Q: The target is a GRAM domain-containing protein from Paenibacillus: MSWIAAQSYYKVERILTGTEMKAVKEPRQMLLYDGHLQTKRRSFPLDEVHDLSFRPMGEEGGILYVHTGHGVYAYTVPEDPAAFIEIFKQHTEAK

The starting binder is a nanobody, numbered sequentially: QVQLVESGGGLVQPGRSLRLSCAASGYISENVARAWYRQAPGKQRELVASILIGVPPEYADSVKGRFTISRDNGKNTVYLQMNSLKPEDTAVYYCNVRVKSYWGQGTQVTVSS

In silico complex, binder last:
């Protein structure tokens, strides 16, 4: 009972169908909770997240970077995540 | 920038239903959670229900099975359907965009014989 915001991201998977390689976008959600940032494969405690940043690529989307003490994690987003980043910063400043 | 207006409160007998509405004056991203809170006299404001695109709605344990949060296709209005009302549900109900700066003025719900 604590999620605050969501950011859509996706993973491009290459699958073999017969003799044809096919690119399939798998939609996923990044969820901001009170104390952590949740993706499909990873949970980031917010005290370990130093920043969220965005590198635009093309006209609408790009790469959202999660900066942590353990490394930088990249997520392909279909649209500018500026609203999500702002909510993250407001939430982490309120603590 | 965005104004939230709650409506639908009132005085009802126990066991009856009310439907609260929260209208927004501007665009609210579907990626931001919308919520209902309530505050009874002398108590802290508590979260009642939350809605977020692509995620199942969440409810306080005290209202599960009785209350339903929903939103319209335009996403400007969020609703709280409150069934089987109890005296313990008496409070001022506030809607909120789950960012601290966007609150409505509240609507009173009183459940009394």

A: All structures and binding outcomes here are computed, not measured.

Q: The binder's Asn31, in CDR1, rests on target Ala6 and shares a backbone hydrogen bond with it. Would the Asn31→Thr design outcompete its parent?

A: Plausibly not; they are predicted to be evenly matched, so the parent stays. Thr31 loses the packing but keeps the backbone bond, which may matter more.

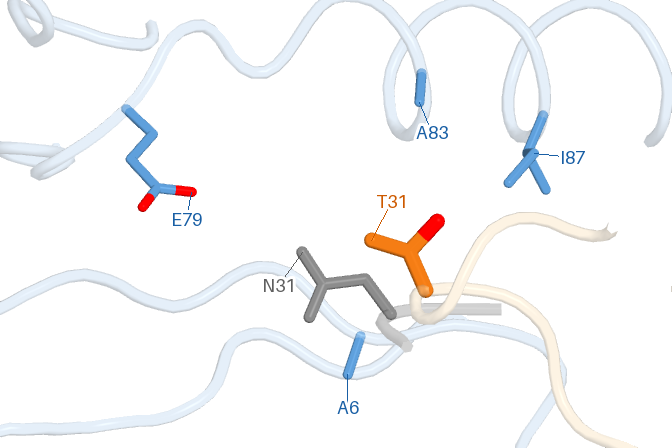
Asn31→Thr, with the old side chain gray, the new one orange, and target Ala6 and Glu79 blue. The close-ups each come from a single predicted structure, whose polar contacts are dashed; only those that persist from model to model count as bonds in the text.

Q: In CDR2, Val55 lies against target Trp3. Is Asn31→His + Val55→Ala a good or bad idea for binding?

A: Bad; predicted binding drops, and no reliable pose emerges. Alanine may cover Trp3 too little, though either substitution could be responsible.

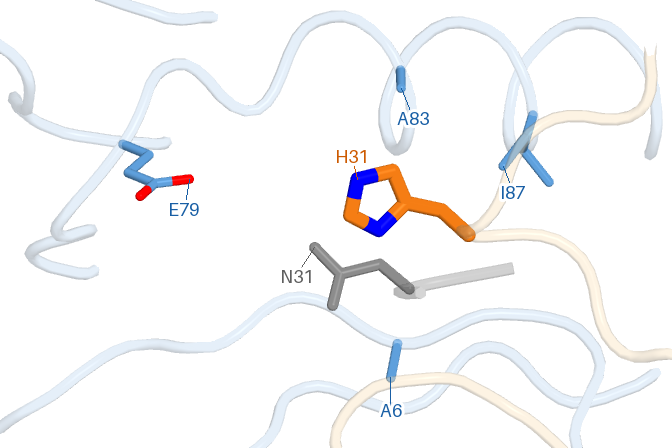
Asn31→His near target Ala6 and Glu79.

Q: Leu52, in CDR2, packs against target Trp3, Ala5 and Ala6. How would binding shift with Leu52→Val?

A: It is predicted to strengthen greatly, making this the new parent. Val52 keeps all three contacts, while binder Asn31 and Glu58 add hydrogen bonds to the target's Ala6 backbone and Ser2, respectively. The shorter side chain may let the surfaces settle closer.

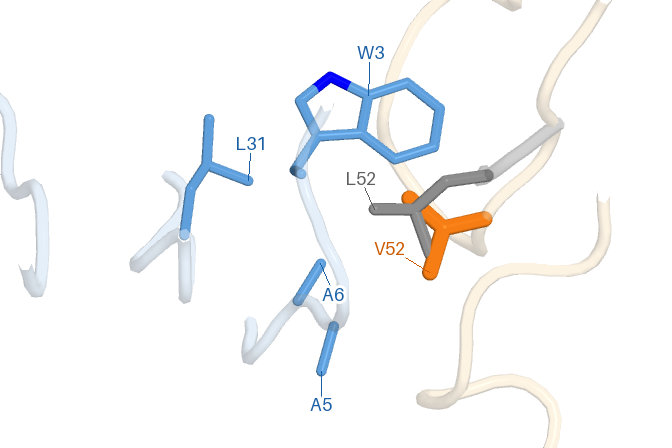
Leu52→Val beside target Trp3, Ala5 and Ala6.

Q: Ala33, in CDR1, sits on target Trp3 and Ile4, pairing backbones with Ile4. Would Ala33→Val beat the parent?

A: No, it is predicted to lose badly, with no dependable placement. Backbone pairing probably leaves too little room for a branched side chain.

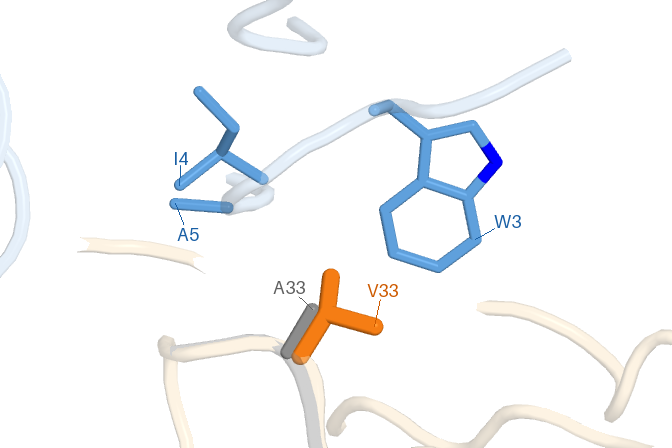
Ala33→Val beside target Trp3 and Ile4.

Q: Asn31 now bonds twice to target Ala6, and CDR2's Ile53 grazes target Ala6 and Gln29. Is Asn31→Ser + Ile53→Ser a good idea?

A: No; modelled affinity falls. The serines preserve those contacts, so the cause is unclear.

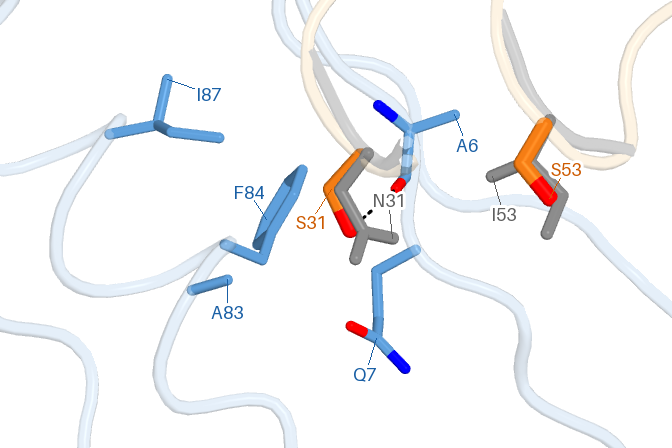
Asn31→Ser + Ile53→Ser, with target Ala6 and Gln7.

Q: Ala33 and Val55 both touch target Trp3. What would Ala33→Trp + Val55→Gly do?

A: Predicted binding weakens sharply, and the pose becomes uncertain. Tryptophan probably overfills the space where valine also fared poorly, while glycine removes a side chain from Trp3.

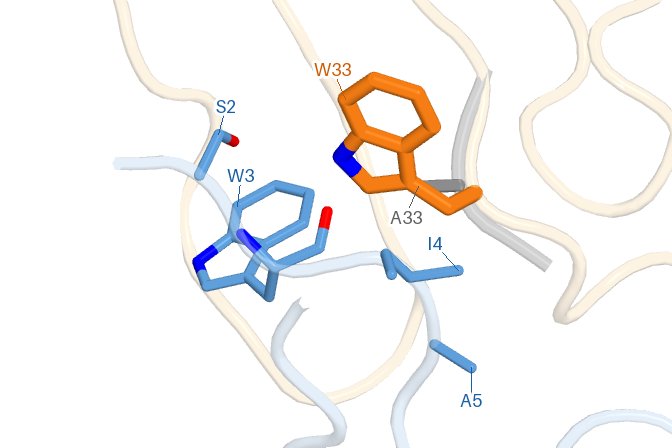
Ala33→Trp laid onto the earlier design's pose, by target Trp3 and Ile4.

Q: In CDR2, Ser50 contacts target Trp3 and Gly54 brushes target Gln29. CDR3's Arg98 packs against target Ile4 and bonds to Trp3's backbone. Would Ser50→Arg + Gly54→Arg + Arg98→Asn outcompete the parent?

A: No, it is expected to trail far behind, without a trustworthy pose. The new arginines may crowd the interface, or asparagine may lack Arg98's reach.

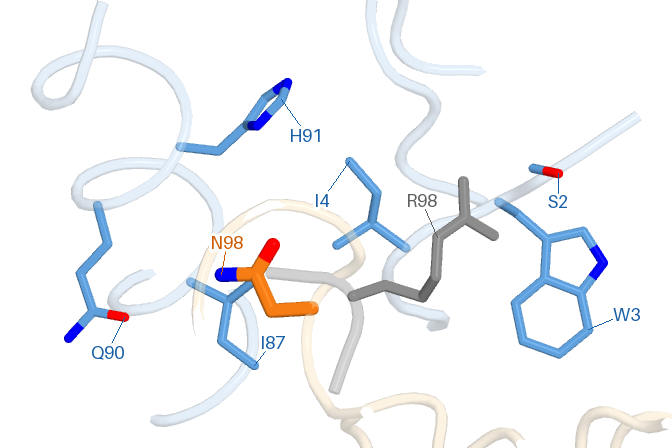
Arg98→Asn near target Ser2, Trp3 and Ile4.

Q: Val99, in CDR3, rests on target Ile4 and Ile87. Good idea or bad: Val99→Leu?

A: Good; predicted affinity rises, and this becomes the parent. Leu99 packs against target Ile87 and Gln90, its extra length apparently reaching further along their helix.

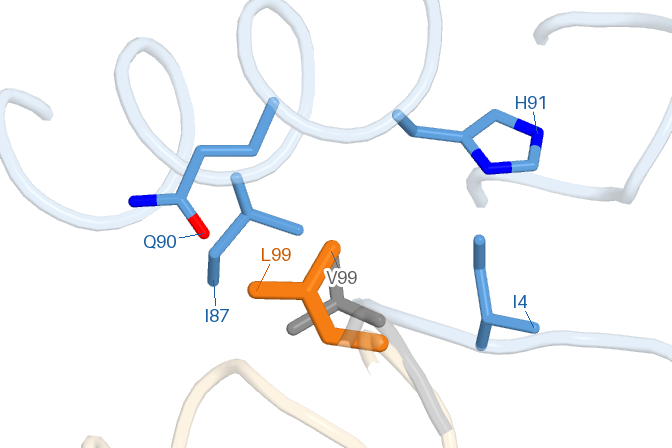
Val99→Leu among target Ile4, Ile87, Gln90 and His91.

Q: With Leu99 against target Ile87 and Gln90, how would Leu99→Met shift binding?

A: It is predicted to weaken, so leucine stays. Met99 retains only Ile87, suggesting that a flexible, unbranched chain fits less snugly.

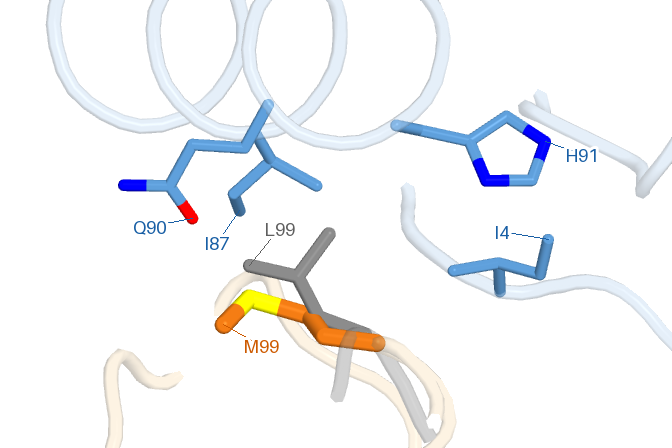
Leu99→Met near target Ile87 and Gln90.

Q: Gly54 skims target Gln29, CDR2's Tyr59 has no steady contact, and Leu99 meets the target helix. Would Gly54→Leu + Tyr59→Leu + Leu99→Phe win?

A: No, it is predicted to lose heavily, and its position is unresolved. Phenylalanine may be too bulky, but the other substitutions could also contribute.

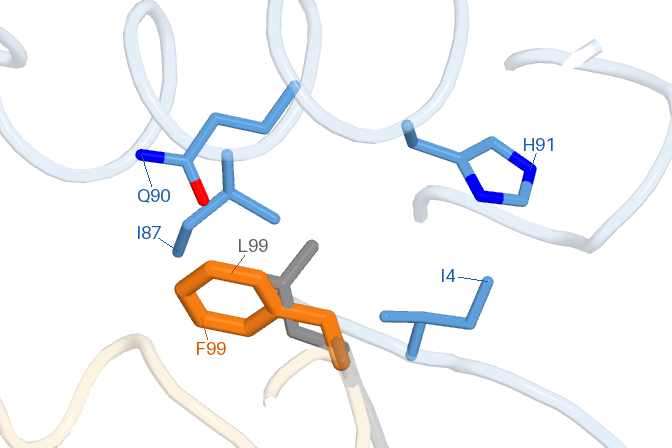
Leu99→Phe near target Ile87, Gln90 and His91.

Q: Lys100, in CDR3, only grazes target Gln90. Is Lys100→Ser a good idea?

A: No; computed binding drops. Ser100 makes no lasting contact, and binder Leu99 loses Gln90, perhaps because the loop shifts.

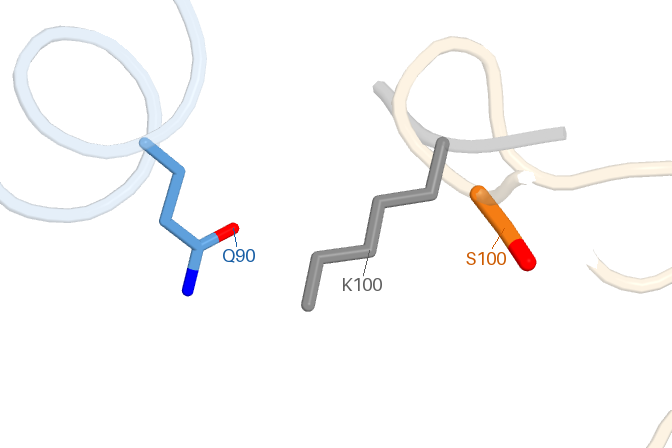
Lys100→Ser beside target Gln90.

Q: Gly54 lightly touches target Gln29, while CDR3's Ser101 has no steady partner. How would binding respond to Gly54→Asn + Ser101→Asn?

A: It is predicted to strengthen, and both carry forward. Asn54 hydrogen-bonds to target Ser8, and binder Arg98 gains a bond to target Ser2. Asn101 still has no partner, so Asn54's polar amide is the likelier contributor, though neither is tested alone.

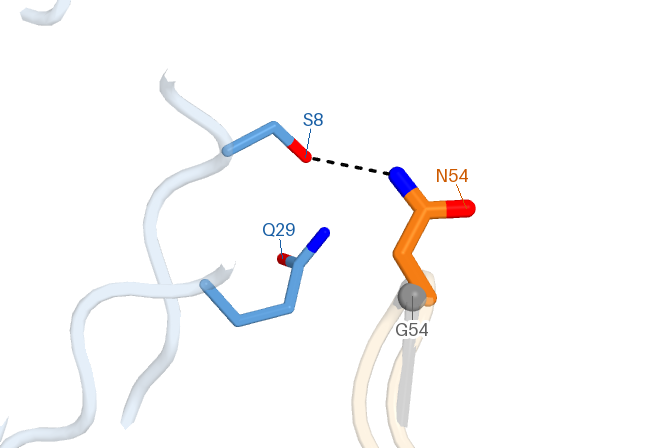
Gly54→Asn near target Ser8 and Gln29.

Q: Val32, in CDR1, brushes target Ile4, Ala5 and Ile87. Would Val32→Ala outcompete the parent?

A: Plausibly not; the prediction is about level, so valine stays. Ala32 still skims Ile4 and Ile87, though binder Ser50 loses a bond to target Ser2. Such light contacts presumably contribute little.

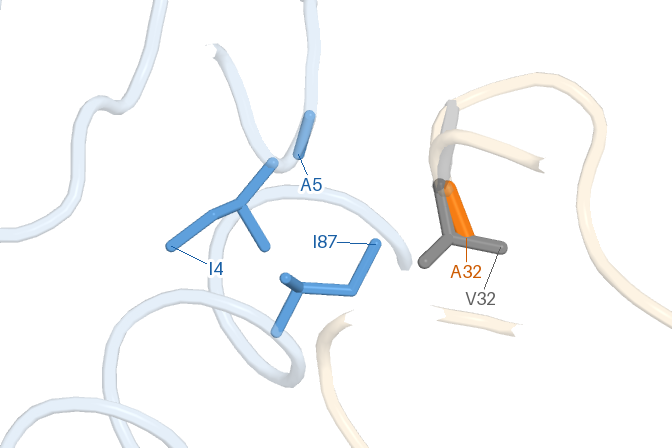
Val32→Ala near target Ile4, Ala5 and Ile87.

Q: Asn31 bonds to target Ala6, Val55 packs against target Trp3 and Gln29, and CDR2's Pro56 grazes Trp3. Good idea or bad: Asn31→Leu + Val55→Asn + Pro56→Trp?

A: Bad; predicted binding falls steeply, leaving no convincing pose. Losing a polar side chain at 31, a hydrophobic one at 55 or proline's rigidity could each matter.

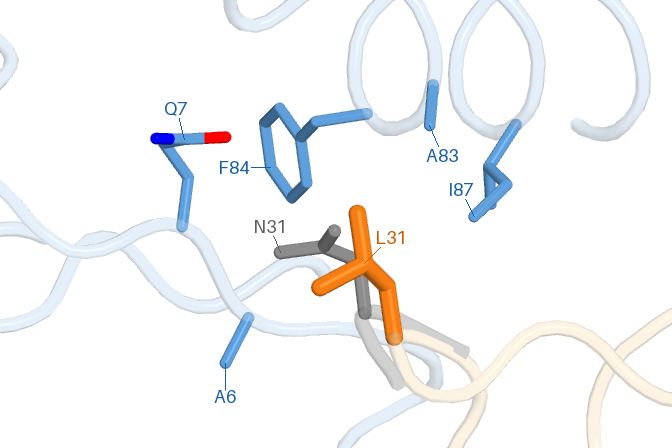
Asn31→Leu near target Ala6 and Gln7.

Q: Asn31 still holds target Ala6, CDR1's Arg34 has no stable contact, and Lys100 skims target Gln90. What would Asn31→Lys + Arg34→Met + Lys100→Gly do?

A: Modelled binding strengthens, making this the parent. Lys31 keeps the backbone pairing with Ala6, hydrogen-bonds to target Gln7 and forms a salt bridge with target Glu79. Met34 has no steady partner, Gly100 still skims Gln90, and binder Glu58 loses its bond to target Trp3. Lysine's reach and charge are a plausible explanation, but are not isolated.

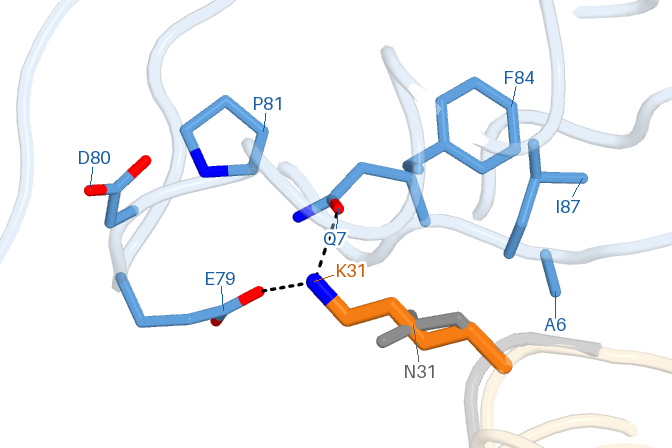
Asn31→Lys with target Ala6, Gln7 and Glu79.

Q: CDR1's Ser29 brushes target Ala83 and Ile87, Val32 now packs against Ile87, and CDR2's Ile51 grazes target Trp3. Would Ser29→Trp + Val32→Thr + Ile51→Thr beat the parent?

A: No, it is predicted to be far weaker. Trp29 lies against target Ala83, Glu86 and Ile87, but Thr32 makes only glancing contacts and Thr51 no steady ones. Replacing two hydrophobic residues with polar ones may cost more than the ring adds.

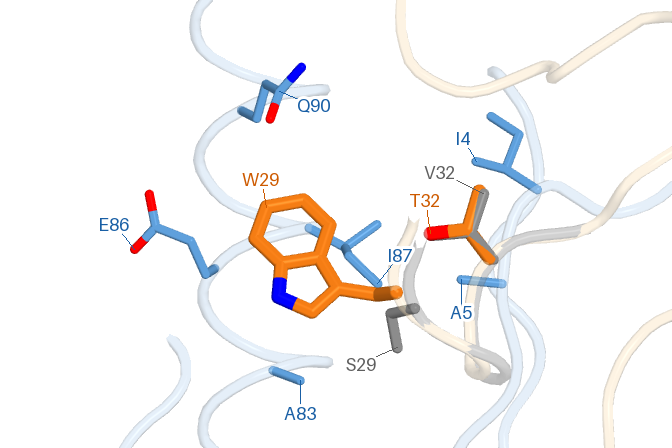
Ser29→Trp + Val32→Thr, with target Ala83, Glu86 and Ile87.

Q: Pro56 just reaches target Trp3. Is Pro56→Tyr a good idea?

A: No; predicted affinity drops sharply. Tyr56 only brushes target Trp3 and Gln29. Although framework Leu47 gains contact with target Ser2, binder Val52, Asn54 and Val55 lose target Ala5, Ser8 and Trp3, respectively. Proline probably holds CDR2 in shape.

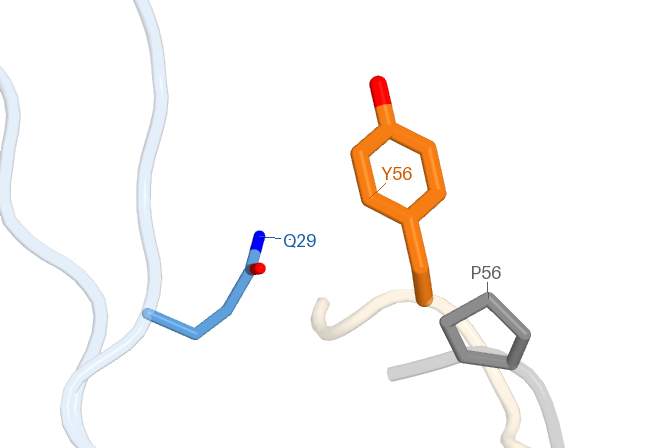
Pro56→Tyr beside target Gln29.

Q: Which design is best overall?

A: The one carrying Asn31→Lys + Arg34→Met + Leu52→Val + Gly54→Asn + Val99→Leu + Lys100→Gly + Ser101→Asn. It has a confidently modelled interface and is predicted to bind far better than the start: QVQLVESGGGLVQPGRSLRLSCAASGYISEKVAMAWYRQAPGKQRELVASIVINVPPEYADSVKGRFTISRDNGKNTVYLQMNSLKPEDTAVYYCNVRLGNYWGQGTQVTVSS

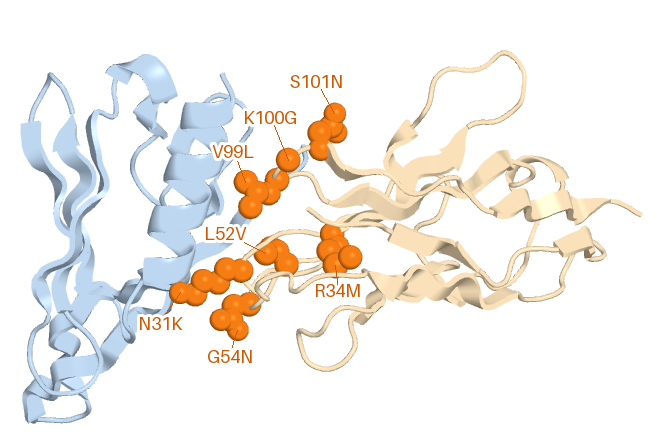
The final complex, with the target pale blue, the binder pale orange and substituted side chains as orange spheres.

Q: What does this target want from a binder?

A: The predictions favor a close fit along the target's Trp3 to Ala6 stretch. Binder positions 31 and 33 pair with its backbone, and 33 does best as a small alanine. Ser50, Val52, Val55 and Glu58 surround target Trp3, with compact valine preferred to leucine at 52 and Pro56 apparently supporting the loop.

Against the target helix around Ile87, they favor leucine at binder position 99 over valine or methionine, while 32 accepts valine or alanine. The best design also has polar partners for the target's edges: Lys31 for Gln7 and Glu79, Asn54 for Ser8, and Arg98 for Ser2 and a salt bridge with Asp34.

They argue against enlarging binder position 33, replacing Pro56 or putting serine at 100. Replacing Val55 or Arg98 also looks risky, though those substitutions appear only in combinations.